Designing a nanobody against a HicA family toxin

A helical glutamate sits at the heart of this site, with other acidic side chains on neighbouring turns and a strand running alongside. The target is a type II toxin-antitoxin system HicA family toxin from uncultured Fenollaria sp. Every structure and binding effect here is inferred by computation, not observed.

Target: MSKKDKLIKKLRNQPNGMSPEEMEQILVYIGYEFRNQVGSHRHFVRIVNGRQHRFDLLMNKNPVKRYLVDDLLEIIEGE

Starting nanobody: DVQLVESGGGLVQPGGSLRLSCAASGRTISGYTMGWFRQAPGKEREFVVAISKYGNPNDAVSLEGRFTISRDNAKNTVYLQINSLRPEDTAVYYCASRPRFLGGRREEPDGYDYWGQGTLVTVSS

In silico complex, binder last:
Amino acid sequence: MSKKDKLIKKLRNQPNGMSPEEMEQILVYIGYEFRNQVGSHRHFVRIVNGRQHRFDLLMNKNPVKRYLVDDLLEIIEGE
Amino acid sequence: DVQLVESGGGLVQPGGSLRLSCAASGRTISGYTMGWFRQAPGKEREFVVAISKYGNPNDAVSLEGRFTISRDNAKNTVYLQINSLRPEDTAVYYCASRPRFLGGRREEPDGYDYWGQGTLVTVSS
């Protein structure tokens, strides 16, 4: 099982235990690229069907707030 | 397609409370993120609060926790509880649904495909 597969499995099974670093790793694995950081917020972008899709990850909360985990789960489920 | 109809708006005194409803029809909303936005005259539509299909909410920090979203999937309905109303809360309030998330943030209206007609909340000055 790849490192990517293990992290996504954790996201699904332990959504309340995700670190910001783990979330960022997943974002990169599914095609997001780091764009910039403003304070504690890292901004990620990927192109889907010619359109920019952004994700804003707050790096100073561990574990990551559940609404951000939910958003990432929705992105992965839509693939 | 889903149709969203807001209700419960009206005239209220400062410091009062109001509960808005958003009845959905056409499709169940159980699988969707739902949100509330508002638009005051002459201003851009702004984010109020959203709730994921998993039941986890987030709200605009500037609103100081005065706005609470809830969902009742059995009734296919979303609610907005507004407390400690202020004159600056006067706006048309819109319910929106995000049936397919392709990226972006809950705060961005572009991520929502279906919108209600809005319900007016007026807070007396």

Numbering is sequential along each chain, without an antibody scheme. Substitutions are always in the binder, and the running best begins as the starting nanobody.

Q: Leu102 in CDR3 rests against target His53. Would Leu102→Lys mature affinity?

A: No, predicted affinity stays about flat. Lysine only grazes target Gln52 and His53, suggesting that leucine's contact contributes little. Leucine stays.

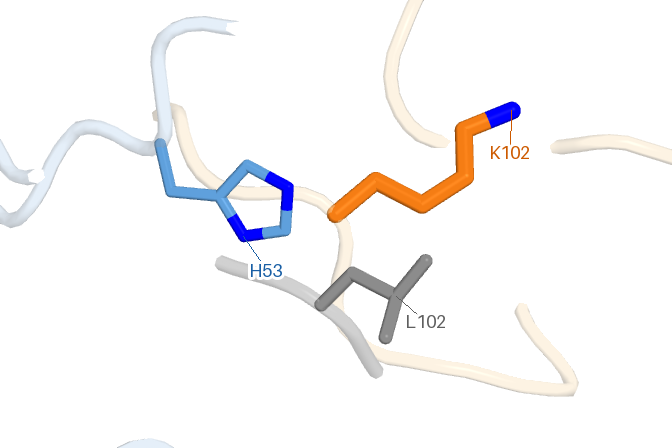
Leu102→Lys beside target His53, with the old side chain gray, the new orange and the target's residues blue. Dashes in these pictures mark polar contacts in a single prediction; the text counts only contacts that most of the models share.

Q: Tyr54 in CDR2 lies against target Asp70 and Leu73 and hydrogen-bonds to Glu77. Good or bad for binding: Tyr54→Phe with Leu102→Pro, beside target His53?

A: Neither, by prediction. Phenylalanine keeps the packing without the hydrogen bond, and proline's backbone bonds to target His53. The hydroxyl may be dispensable, though the effects could cancel. Neither is kept.

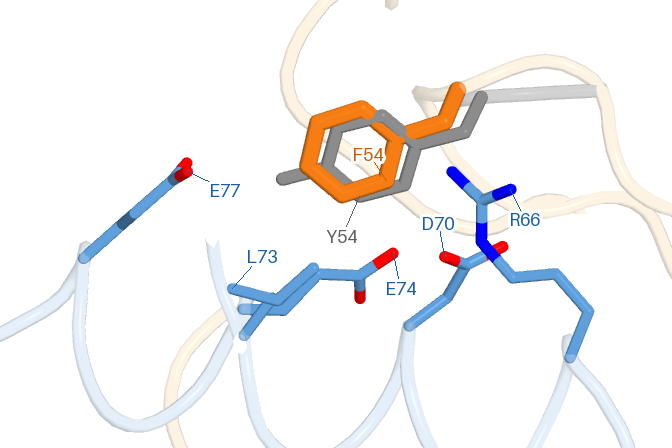
Tyr54→Phe with target Asp70, Leu73 and Glu77.

Q: Leu102 and the backbone of Gly103 both meet target His53. Is Leu102→Ile with Gly103→Pro worth it?

A: Probably not; binding is predicted to fall. No reliable complex emerges, and the pair is dropped. Proline lacks a backbone NH and restricts the loop, a plausible but unisolated cause.

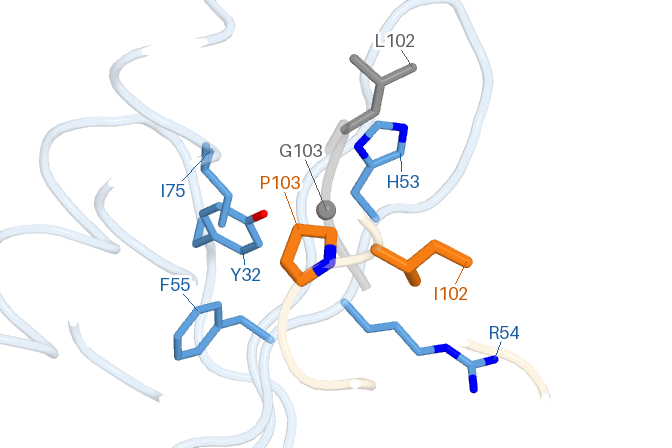
Leu102→Ile and Gly103→Pro near target His53, Arg54 and Phe55.

Q: In CDR2, Tyr54 meets target Asp70, Leu73 and Glu77, while Asn58 touches Tyr67. Does Tyr54→His with Asn58→Ile raise binding?

A: It doesn't; it lowers predicted binding and is discarded. The placement is uncertain, so contacts cannot show which substitution is responsible.

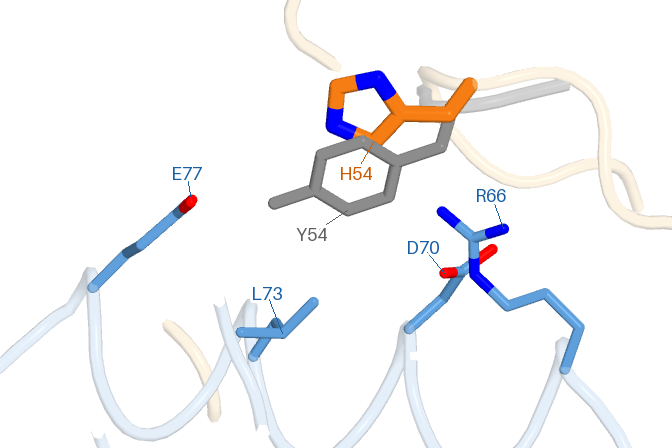
Tyr54→His laid onto the earlier pose, near target Asp70, Leu73 and Glu77.

Q: Phe101 in CDR3 leans on target Asp71, Glu74 and Ile75. What is the predicted consequence of Phe101→Tyr?

A: Improvement. The ring now lies against target His53 and Gly78. Its hydroxyl may suit this polar spot between strand and helix. This variant becomes the running best.

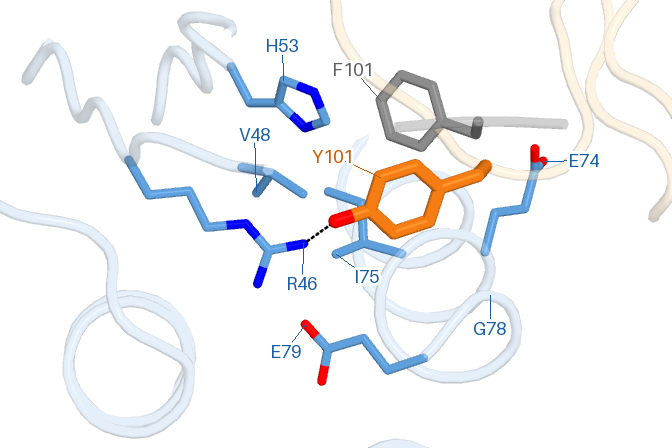
Phe101→Tyr among target His53, Glu74, Ile75 and Gly78.

Q: Lys53 in CDR2 forms a salt bridge with target Glu77. Arg105 in CDR3 forms one with target Asp56 but crowds the positive Arg54. With Lys53→Ser and Arg105→Gly, which way would binding move?

A: Upward, the model predicts, and both carry forward. Serine hydrogen-bonds to target Glu74 through side chain and backbone, while glycine just brushes Arg54. The new bonding, relief of repulsion or both may outweigh the lost salt bridges.

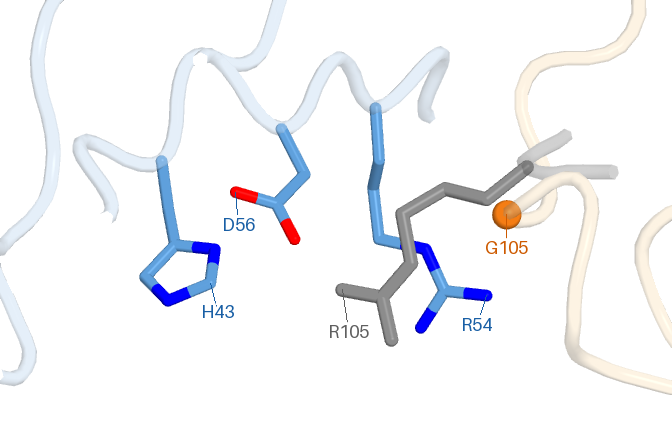
Arg105→Gly beside target Arg54 and Asp56.

Q: Ser53 bonds to target Glu74, and CDR2's Asn56 touches target Arg66 and bonds to Asp70. Would Ser53→Val with Asn56→Asp mature affinity?

A: No, predicted affinity erodes sharply, with no dependable placement. Valine removes a hydroxyl and aspartate brings negative charge to an acidic helix, so either could hurt. Both are rejected.

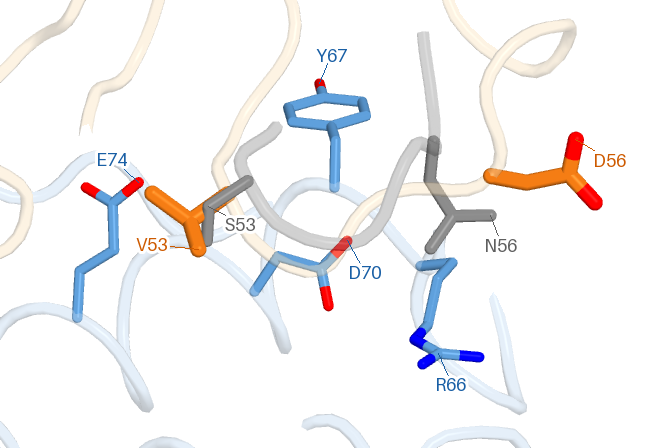
Ser53→Val and Asn56→Asp near target Arg66, Asp70 and Glu74.

Q: Pro57 in CDR2 grazes target Tyr67. Arg106 in CDR3 lies against target Tyr67 and forms a salt bridge with Asp71. Good or bad: Pro57→Thr with Arg106→Ile?

A: Good for predicted binding, and both join the running best. Threonine makes no lasting contact, while isoleucine keeps the Tyr67 packing. Binder Tyr101 reaches target Arg51, and Gly103 pairs with the backbone of target Asp56. CDR3 may settle better against the strand, though neither substitution can claim sole credit.

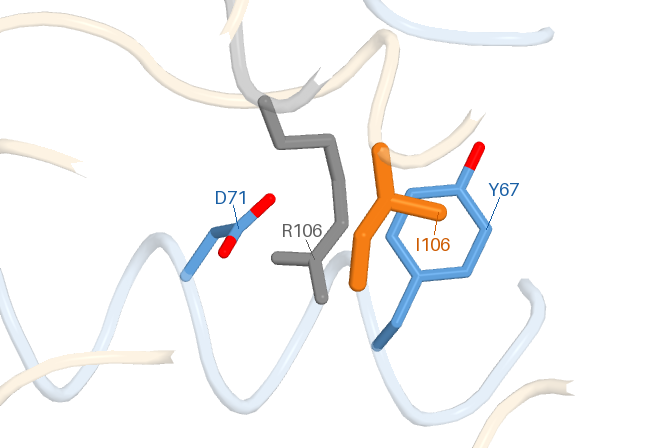
Arg106→Ile beside target Tyr67 and Asp71.

Q: Arg100 in CDR3 lies along target Glu74 and Gly78, bonding to Glu74's backbone. Is Arg100→Gln worth it?

A: Probably not; binding is predicted to fall steeply, and no credible complex forms. Arginine's reach and positive charge likely suit this acidic helix end. It stays.

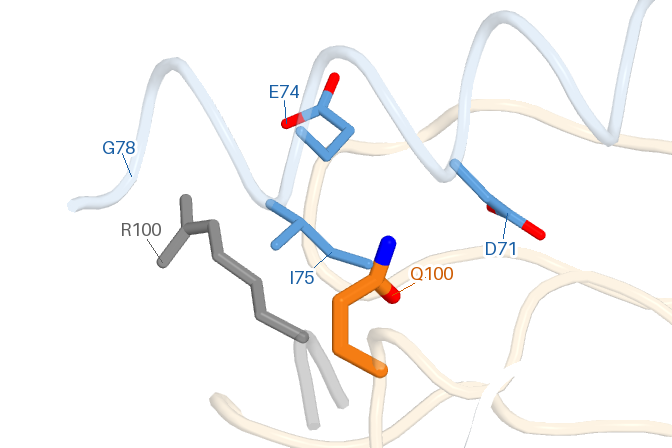
Arg100→Gln near target Glu74 and Gly78.

Q: Leu102 now touches target Arg54, and Gly103 pairs backbone to backbone with target Arg54 and Asp56. Does Leu102→Phe with Gly103→Arg raise binding?

A: It doesn't; predicted binding drops greatly, and the pair is discarded. The model cannot place it reliably, but added bulk could obstruct the close backbone approach.

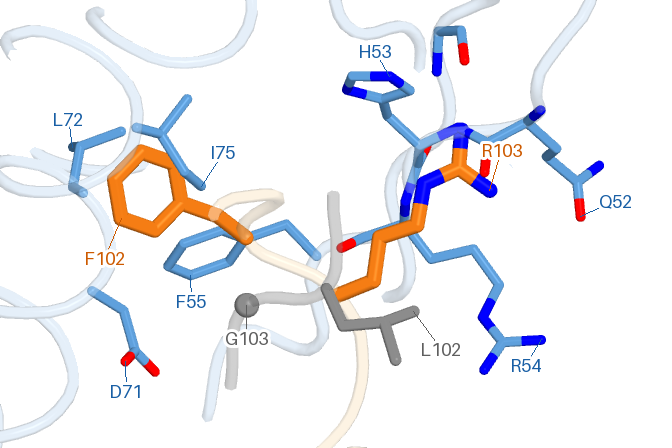
Leu102→Phe and Gly103→Arg laid onto the earlier pose, near target His53, Arg54 and Phe55.

Q: Tyr32 in CDR1 skims target Glu74, and Ile106 rests against target Tyr67. What is predicted for Tyr32→Arg with Ile106→Val?

A: Decline, and a large one, so neither is kept. Valine might lose reach, or arginine might disturb CDR1; without a trustworthy complex, the cause stays open.

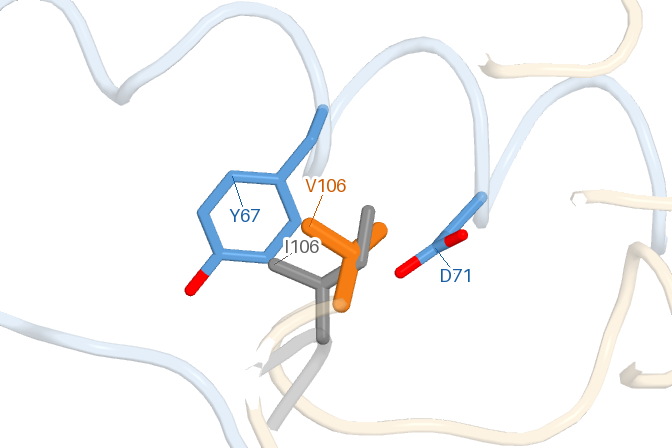
Ile106→Val laid onto the earlier pose, beside target Tyr67 and Asp71.

Q: The backbone of Gly104 in CDR3 bonds to target Asp71. With Gly104→Asp, which way would binding move?

A: Far downward, the model predicts, with no settled placement. Aspartate probably adds both crowding and unwelcome charge near Asp71. Glycine remains.

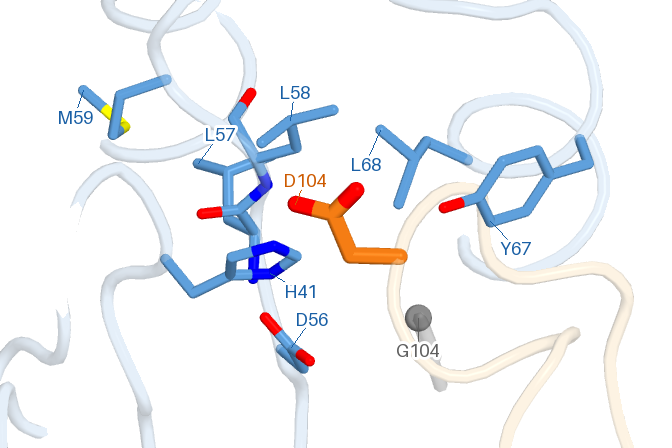
Gly104→Asp laid onto the earlier pose, near target Asp56, Tyr67 and Leu68.

Q: Tyr101 bonds to target Arg51, touches His53 and pairs with Arg54's backbone, while Gly103 pairs with target Arg54 and Asp56. Would Tyr101→Pro with Gly103→Arg mature affinity?

A: No, predicted affinity erodes severely, and the variant is dropped. No convincing complex appears. Proline removes the aromatic ring and a backbone donor, and arginine adds bulk, so either could break the strand pairing.

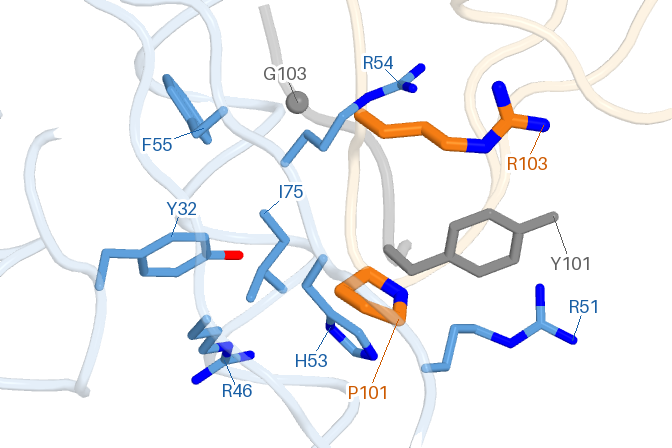
Tyr101→Pro and Gly103→Arg laid onto the earlier pose, near target Arg51, His53 and Arg54.

Q: Asn56 bonds to target Asp70, and Arg100 holds target Glu74 and Gly78. Good or bad: Asn56→Arg with Arg100→Asn?

A: Very bad, by prediction, and neither is kept. The binder shifts. Its Arg56 gains salt bridges to target Asp71 and Glu74, but Asn100 has no stable contact, and binder Thr33 and Ser52 lose their hydrogen bonds. The new charge pairs apparently cannot replace the original fit.

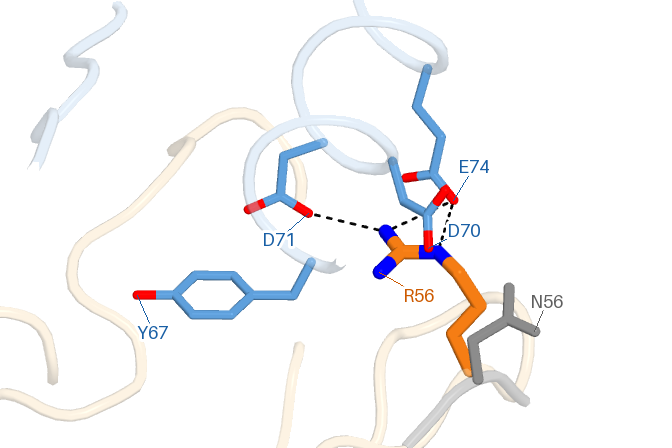
Asn56→Arg near target Asp70, Asp71 and Glu74, with the old binder laid onto the new pose.

Q: Asn58 now only brushes target Tyr67. Is Asn58→Leu worth it?

A: Probably not; a large fall in binding is predicted, with no reliable placement. So slight a contact does not explain this, though asparagine may support CDR2's shape. It stays.

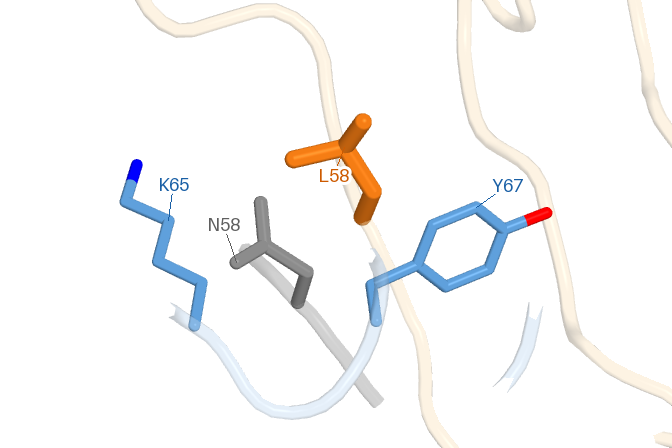
Asn58→Leu near target Lys65 and Tyr67.

Q: Ser53 bonds to target Glu74, and Tyr101 engages target Arg51, His53 and Arg54. Does restoring the originals, Ser53→Lys with Tyr101→Phe, raise binding?

A: It doesn't; it lowers predicted binding greatly and is rejected. Lysine scarcely reaches target Glu74 and Glu77, while phenylalanine moves toward Glu74 and Gly78, leaving Arg51. This fits the earlier gain from tyrosine, though losing serine may also matter.

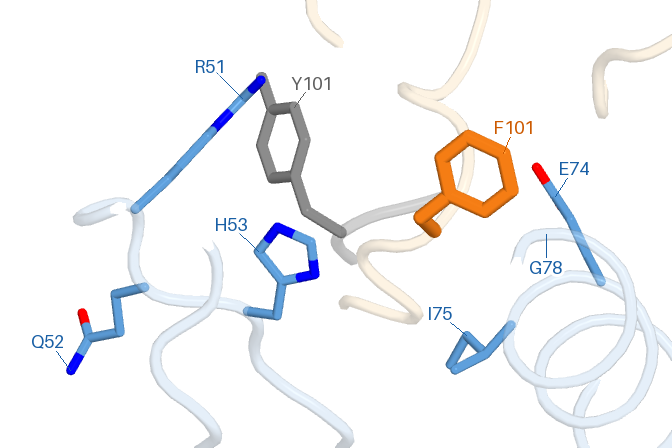
Tyr101→Phe among target Arg51, His53, Glu74 and Gly78.

Q: Gly103 pairs with the backbone of target Arg54 and Asp56. What is predicted for Gly103→Phe?

A: Decline, a steep one. Phenylalanine merely grazes target Arg54, the pairing disappears, and binder residues 101, 102 and 104 lose contacts too. There seems to be no room for a side chain, consistent with the proline and arginine variants. Glycine stays.

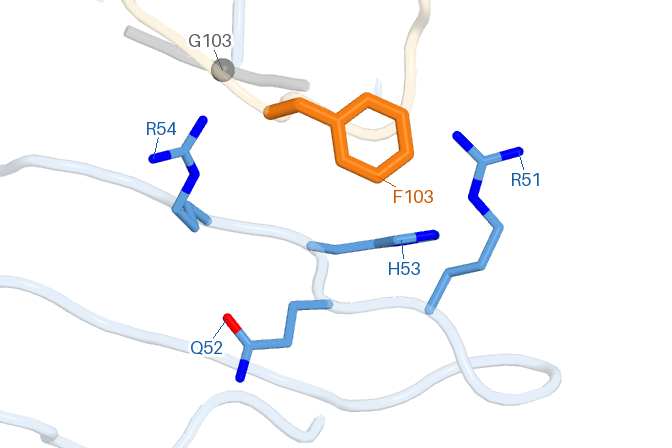
Gly103→Phe near target His53 and Arg54, with the old binder laid onto the new pose.

The overall best carries Lys53→Ser, Pro57→Thr, Phe101→Tyr, Arg105→Gly and Arg106→Ile. It is predicted to bind far better than the start, with moderate confidence in its interface.

Final nanobody: DVQLVESGGGLVQPGGSLRLSCAASGRTISGYTMGWFRQAPGKEREFVVAISSYGNTNDAVSLEGRFTISRDNAKNTVYLQINSLRPEDTAVYYCASRPRYLGGGIEEPDGYDYWGQGTLVTVSS

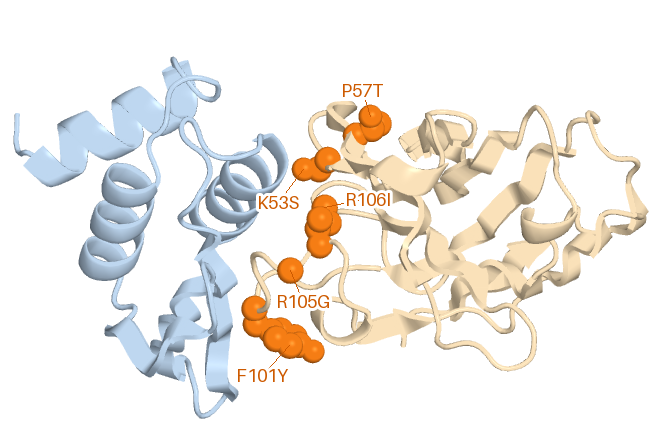
The final complex, target pale blue and binder pale orange, with side chains that differ from the start as orange spheres.

What does this target want? Along its acidic helix, the predictions favor small polar donors: binder Thr33 and Ser53 for target Glu74, and binder Ser52 and Asn56 for target Asp70. Binder Arg98 pairs with target Asp71, and Arg100 caps the region by Glu74 and Gly78. An aromatic at binder position 54 covers target Leu73, and Ile106 meets target Tyr67.

Along the strand, they favor binder Tyr101 against target Arg51 and His53, with glycines at 103 and 104 letting the backbone bond to strand and helix. Position 102 looks more tolerant, at least in the starting design. The predictions argue against bulk at 103, acid at 104, shortening Arg100 and making Asn58 hydrophobic. They also caution against chasing salt bridges, since the best design gives up several while gaining close backbone pairing.